Side-chain replacements in an antibody Fv against a CopG family regulator

The starting design is an antibody Fv whose heavy chain (HC) and light chain (LC) sit against a CopG family transcriptional regulator from the Terrabacteria group, possibly a single domain of it. All structures here are generated by a model, and every effect on binding is predicted from them rather than measured. Residues are numbered sequentially along each chain, not by an antibody convention.

Target: MTKRTEPSILQNFDTEIAELIAKNRGISIMDALRIFLASKTHEMLENDEMKLWYFSPLAVFDMWENEEATGDPGNSLYLRGDEIE

Starting design: VH: QVQLPESGPRLVKPSETLSLTCSVSGESINGRYASWTWIRQHPGKGLEWIGNINYIESAYYSPSLKTRLTISIDTSKNQFYLRLNSATAADTAVYYCARVGLLPAKKGGRFDAMDVWGQGTTVTVSS VL: DIVMTQSPLSLPVTPGEPASISCRSSQSLDDGGGNYLLDWYLQKPGQSPQLLIYLASNRFSGVPDRFSGSGSGTYFTLKISRVEAEDVGVYYCMQTLFGLPTFGQGTKVEIK

HC Arg32, in CDR-H1, forms salt bridges with target Asp62 and Glu65. CDR-H2 lies against the target's helices, from Leu20 to Asn24 and from Pro57 to Glu65. CDR-H3 runs along the target loop containing Leu77, Tyr78 and Arg80, while CDR-L1 and CDR-L3 gather around target Trp53 and Tyr54. Each mutant is made from the running best, initially this design, and compared with it.

Phenylalanine in place of HC Ile56, together with leucine in place of HC Asp112, is predicted to destabilize the complex severely. Ile56 packs against target Leu20, Asn24 and Phe61, and Asp112 hydrogen-bonds to target Tyr78. The mutant cannot be placed reliably on the target, so its contacts are unknown. The ring may crowd its site, and leucine cannot make the side-chain hydrogen bond, but neither can be blamed alone. Both are discarded.

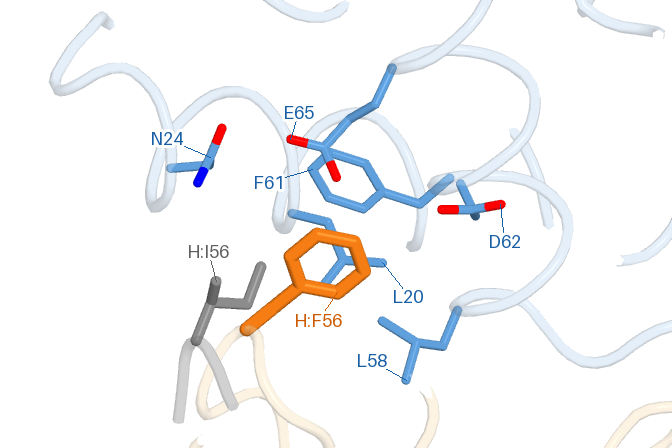
Phenylalanine in place of HC Ile56, laid onto the earlier pose near target Leu20, Asn24 and Phe61, with the old side chain gray, the new one orange and target residues blue. Only one of the repeated predictions is pictured each time, with dashes for its possible hydrogen bonds; the text counts only contacts that most of the models share.

Histidine in place of HC Arg110, with tyrosine in place of LC Leu29, is predicted to improve binding. In CDR-H3, histidine keeps arginine's packing and backbone pairing with target Leu77, loses contact with Ile84, and adds a hydrogen bond to the Leu77 backbone. In CDR-L1, Leu29 only grazes target Tyr54, whereas Tyr29 hydrogen-bonds to it through its backbone. These bonds may outweigh the contacts lost elsewhere, by HC Tyr60 and LC Phe98, although the credit cannot be divided. The double mutant becomes the running best.

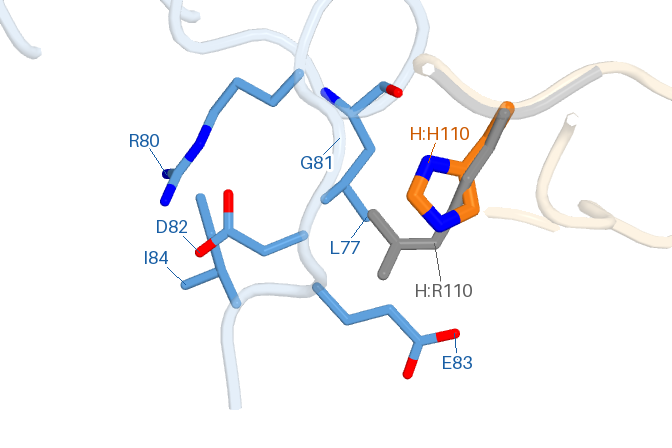
Histidine in place of HC Arg110, with target Leu77 and Arg80 through Ile84.

Tyrosine in place of HC Phe111 is predicted to be harmless. Phenylalanine packs against target Phe55, while tyrosine makes no consistent contact, which suggests that this ring pairing contributes little. With nothing gained, Phe111 stays.

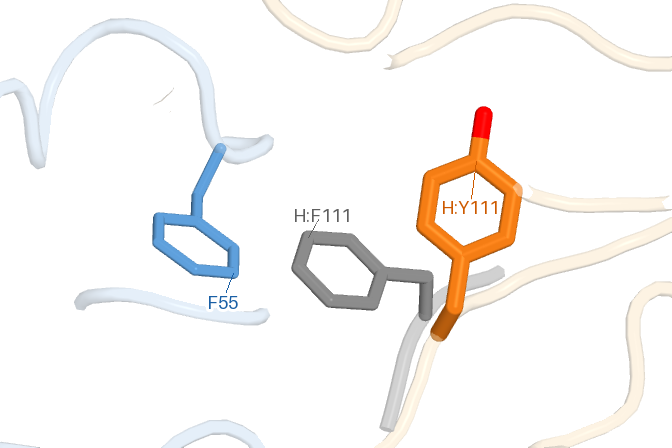
Tyrosine in place of HC Phe111, beside target Phe55.

Lysine in place of HC Arg32 is expected neither to help nor to hurt. In the running best, arginine forms a salt bridge with target Asp62, and lysine reaches Glu65 as well. Either positive side chain seems to suit this acidic patch, and arginine is retained.

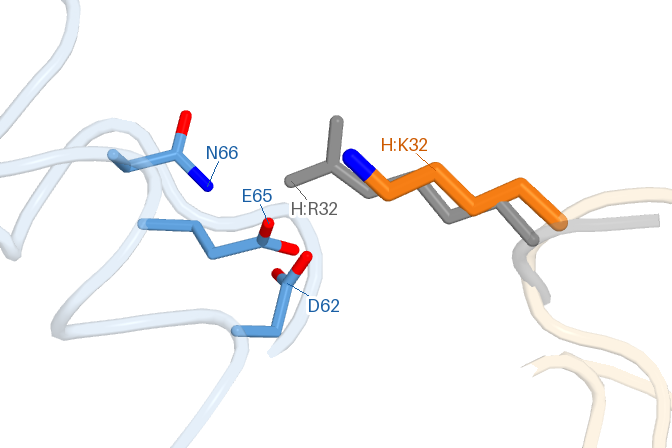
Lysine in place of HC Arg32, with target Asp62, Glu65 and Asn66.

Threonine in place of HC Tyr55, combined with methionine in place of LC Tyr29, is predicted to impair binding. The short threonine loses tyrosine's packing on target Leu58, and Met29 only brushes target Tyr54, without the backbone hydrogen bond. Despite some new packing elsewhere, HC Arg32 loses its salt bridge, and HC Asn54 and Ile56 lose hydrophobic contacts. Neither replacement is kept.

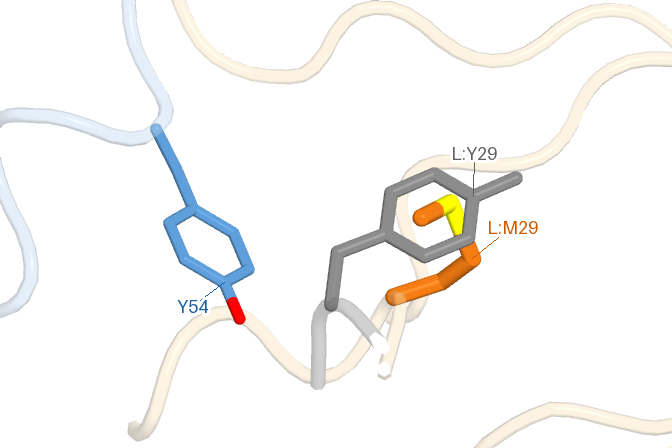
Methionine in place of LC Tyr29, beside target Tyr54.

Proline in place of HC Tyr55, on its own, is expected to hurt. Packing on target Leu58 disappears, and HC Ile56 loses a contact with target Lys23. New backbone hydrogen bonds from CDR-L1 to target Tyr54 do not compensate. Since threonine and proline both lose Leu58, the reach of the aromatic ring probably matters, and Tyr55 stays.

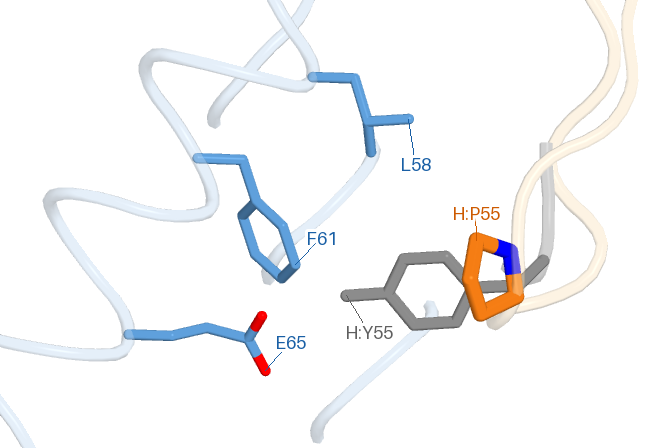
Proline in place of HC Tyr55, with target Leu58, Phe61 and Glu65.

Tyrosine in place of HC Arg32 is predicted to be harmful. The salt bridge to target Asp62 becomes a hydrogen bond. A neutral ring presumably complements the acidic surface less well than a flexible, positive side chain, and the replacement is dropped.

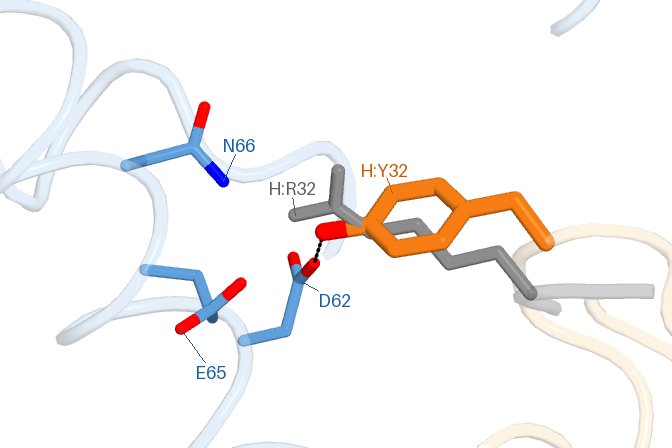
Tyrosine in place of HC Arg32, with target Asp62, Glu65 and Asn66.

Tyrosine in place of LC Asn35 is predicted to stabilize the complex. Asparagine at this CDR-L1 position has no lasting contact, but tyrosine packs against target Tyr54, and LC Leu97 gains contact with target Trp53. The larger ring probably helps by covering aromatic surface that asparagine leaves unused. This mutant is the new running best.

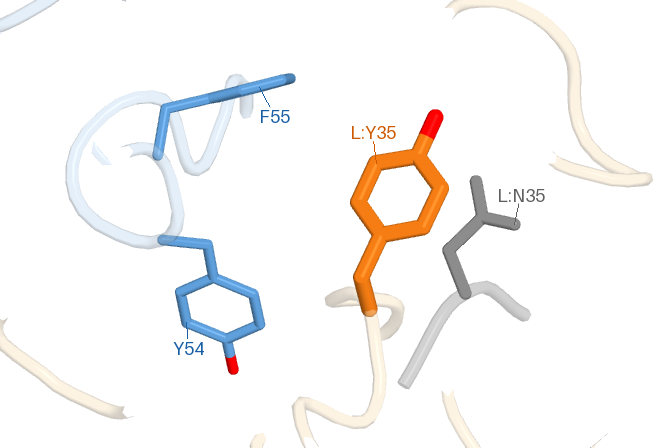
Tyrosine in place of LC Asn35, with target Tyr54 and Phe55.

Tyrosine in place of HC Leu102, with phenylalanine in place of LC Gly34, is expected to hurt. Tyr102 keeps leucine's packing on target Leu77 and Tyr78 and extends it to Ile84. Gly34 lightly touches target Lys51 and Tyr54, whereas Phe34 finds no steady partner. The contacts do not explain the loss, though CDR-L1 may need glycine's backbone freedom. Both replacements are set aside.

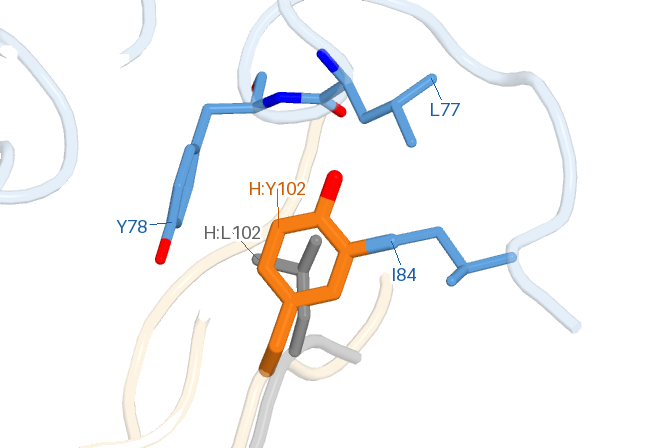
Tyrosine in place of HC Leu102, with target Leu77, Tyr78 and Ile84.

Methionine in place of HC Ile56 is predicted to impair binding. Both side chains pack against target Leu20, Lys23, Asn24 and Phe61, and Met56 even adds a backbone hydrogen bond to Lys23, so the contacts offer no explanation. The compact, branched isoleucine may simply fit better than a longer side chain, and it remains.

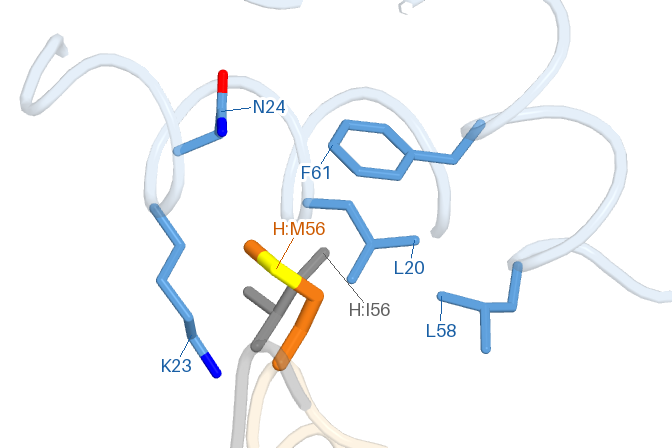
Methionine in place of HC Ile56, among target Leu20, Lys23, Asn24, Leu58 and Phe61.

Asparagine in place of LC Gly99 is predicted to be helpful. Glycine at this CDR-L3 position makes no steady contact, while asparagine packs on target Pro57, and nearby LC Leu97 gains packing on target Tyr54. The benefit seems to come from filling space at the interface, as no new hydrogen bond appears. Asn99 is carried into the running best.

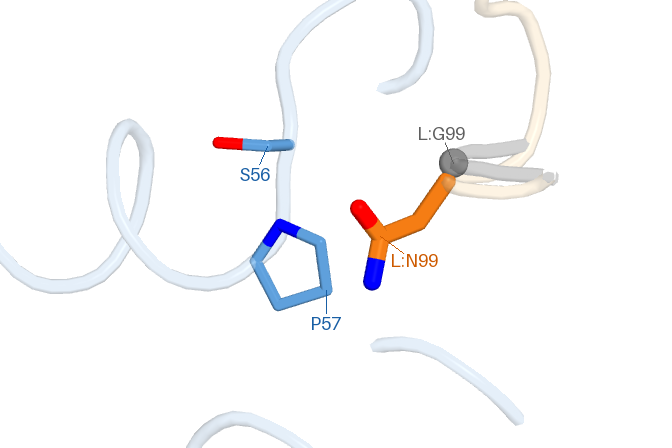
Asparagine in place of LC Gly99, with target Ser56 and Pro57.

Threonine in place of HC Ser58 is predicted to leave binding about the same. Serine skims target Leu20 and Lys23, and threonine, larger by a methyl group, packs on Leu20. The contact is apparently too minor to matter, so serine stays.

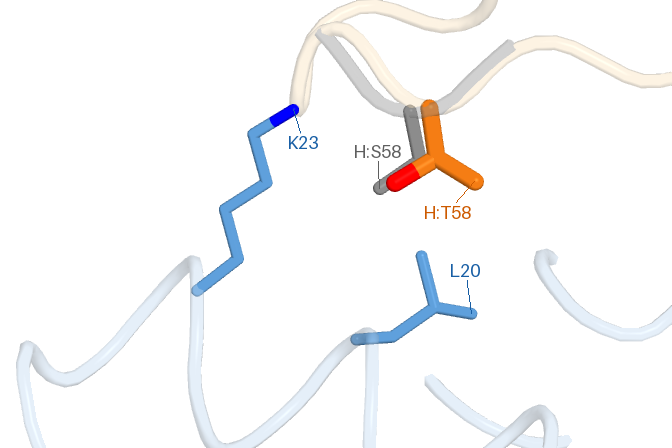
Threonine in place of HC Ser58, with target Leu20 and Lys23.

Tyrosine in place of HC Ser58, with alanine in place of HC Gly108, is expected to make little difference. Tyrosine reaches farther than serine, packing on target Glu19, Leu20 and Lys23 and hydrogen-bonding to Glu19. Ala108, like glycine, hardly meets the target loop near Gly81. However, the neighboring HC Glu57 and Gly109 lose their backbone hydrogen bonds to target Lys23 and Arg80, respectively. Gains and losses may cancel, and the running best is unchanged.

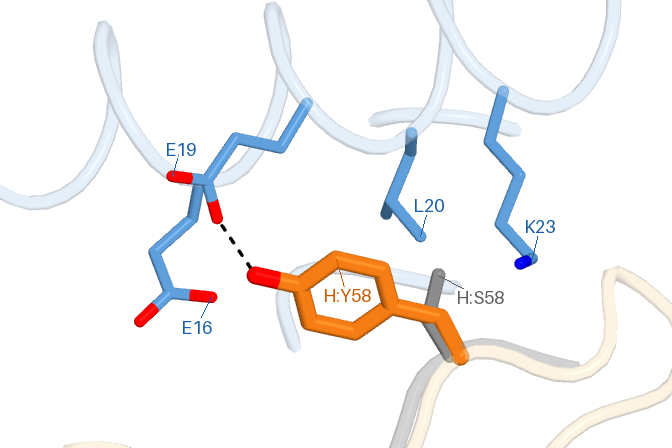
Tyrosine in place of HC Ser58, with target Glu16, Glu19, Leu20 and Lys23.

Histidine in place of HC Asn54, with isoleucine in place of LC Tyr35, is predicted to destabilize the complex. Histidine packs on target Leu58 as asparagine does, but HC Tyr55 and Ile56 lose packing beside it, although new hydrogen bonds form. Tyr35 lies against both target Tyr54 and Phe55 in the running best, whereas isoleucine only grazes Tyr54. Either disturbance could account for the result, and both replacements are rejected.

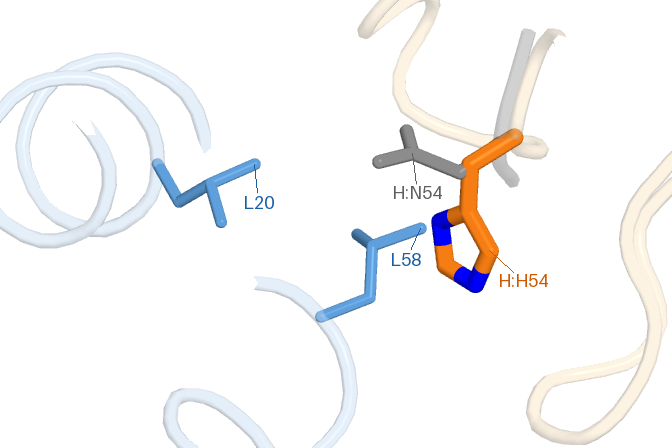
Histidine in place of HC Asn54, with target Leu20 and Leu58.

Lysine in place of HC Arg32, now in a background containing LC Tyr35 and Asn99, is predicted to be harmless. This time arginine's salt bridge to target Asp62 gives way to only faint contact with Asp62 and Glu65. A positive charge near the patch may therefore matter more than a particular salt bridge. Arginine stays.

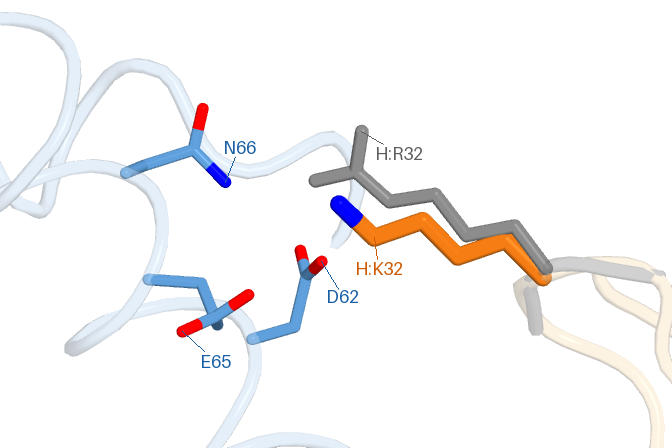
Lysine in place of HC Arg32, near target Asp62, Glu65 and Asn66.

Tyrosine in place of HC Arg32, paired with histidine in place of LC Tyr29, is predicted to impair binding. Tyr32 again trades the salt bridge to target Asp62 for a hydrogen bond. Tyr29 by now scarcely touches target Tyr54, and His29 restores a backbone hydrogen bond there, but HC Asp112 loses a hydrogen bond to target Ser56. The result agrees with that for Tyr32 alone, although the effect of His29 cannot be separated. Neither is adopted.

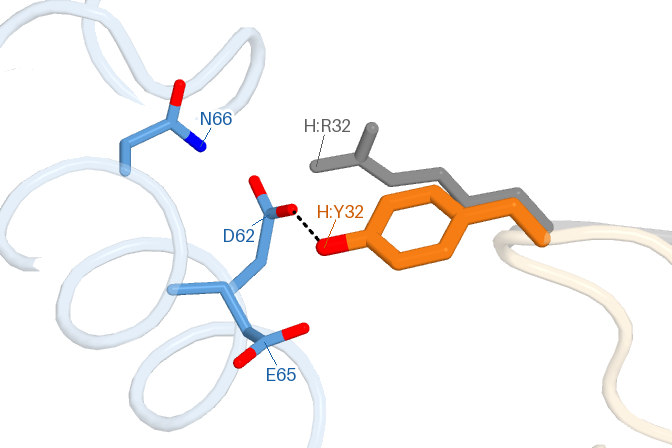
Tyrosine in place of HC Arg32, near target Asp62, Glu65 and Asn66.

The best design overall carries HC His110 and LC Tyr29, Tyr35 and Asn99. It is predicted to bind far better than the starting design, with moderate confidence in the modelled interface.

Final design: VH: QVQLPESGPRLVKPSETLSLTCSVSGESINGRYASWTWIRQHPGKGLEWIGNINYIESAYYSPSLKTRLTISIDTSKNQFYLRLNSATAADTAVYYCARVGLLPAKKGGHFDAMDVWGQGTTVTVSS VL: DIVMTQSPLSLPVTPGEPASISCRSSQSYDDGGGYYLLDWYLQKPGQSPQLLIYLASNRFSGVPDRFSGSGSGTYFTLKISRVEAEDVGVYYCMQTLFNLPTFGQGTKVEIK

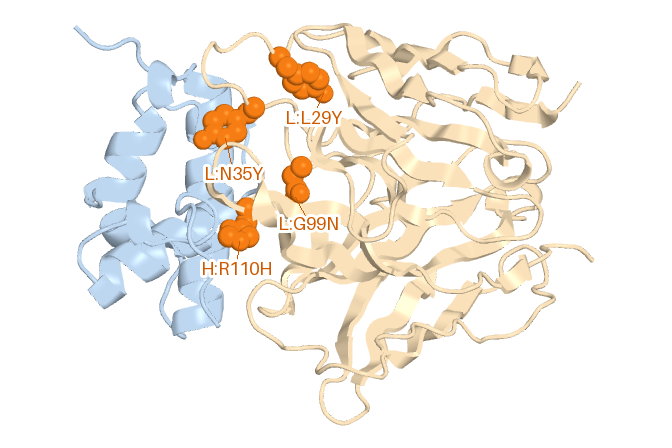
The final complex, with the target pale blue, the binder pale orange and the side chains that differ from the start as orange spheres.

Against this target, the predictions favor an aromatic ring at LC 35 to cover target Tyr54 and Phe55, and a modest side chain such as asparagine at LC 99 against target Pro57. On the target's helices, they favor tyrosine at HC 55 over Leu58, a compact isoleucine at HC 56 against Leu20 and Phe61, and arginine or lysine at HC 32 near Asp62 and Glu65. CDR-H3 holds the target loop through backbone bonds from HC Gly109 and His110, packing by Leu102 and a hydrogen bond from Asp112 to target Tyr78. HC His110 is favored only as a pair with LC Tyr29, which has no firm contact in the final model.

The predictions argue against tyrosine at HC 32, proline at HC 55, methionine at HC 56 and, most strongly, phenylalanine at HC 56 combined with leucine at HC 112. HC 58 and 111 tolerate the replacements tried without benefit, so an added contact is not enough by itself. The clearest predicted gains come from extending LC side chains that make no steady contact onto the target surface between Tyr54 and Pro57.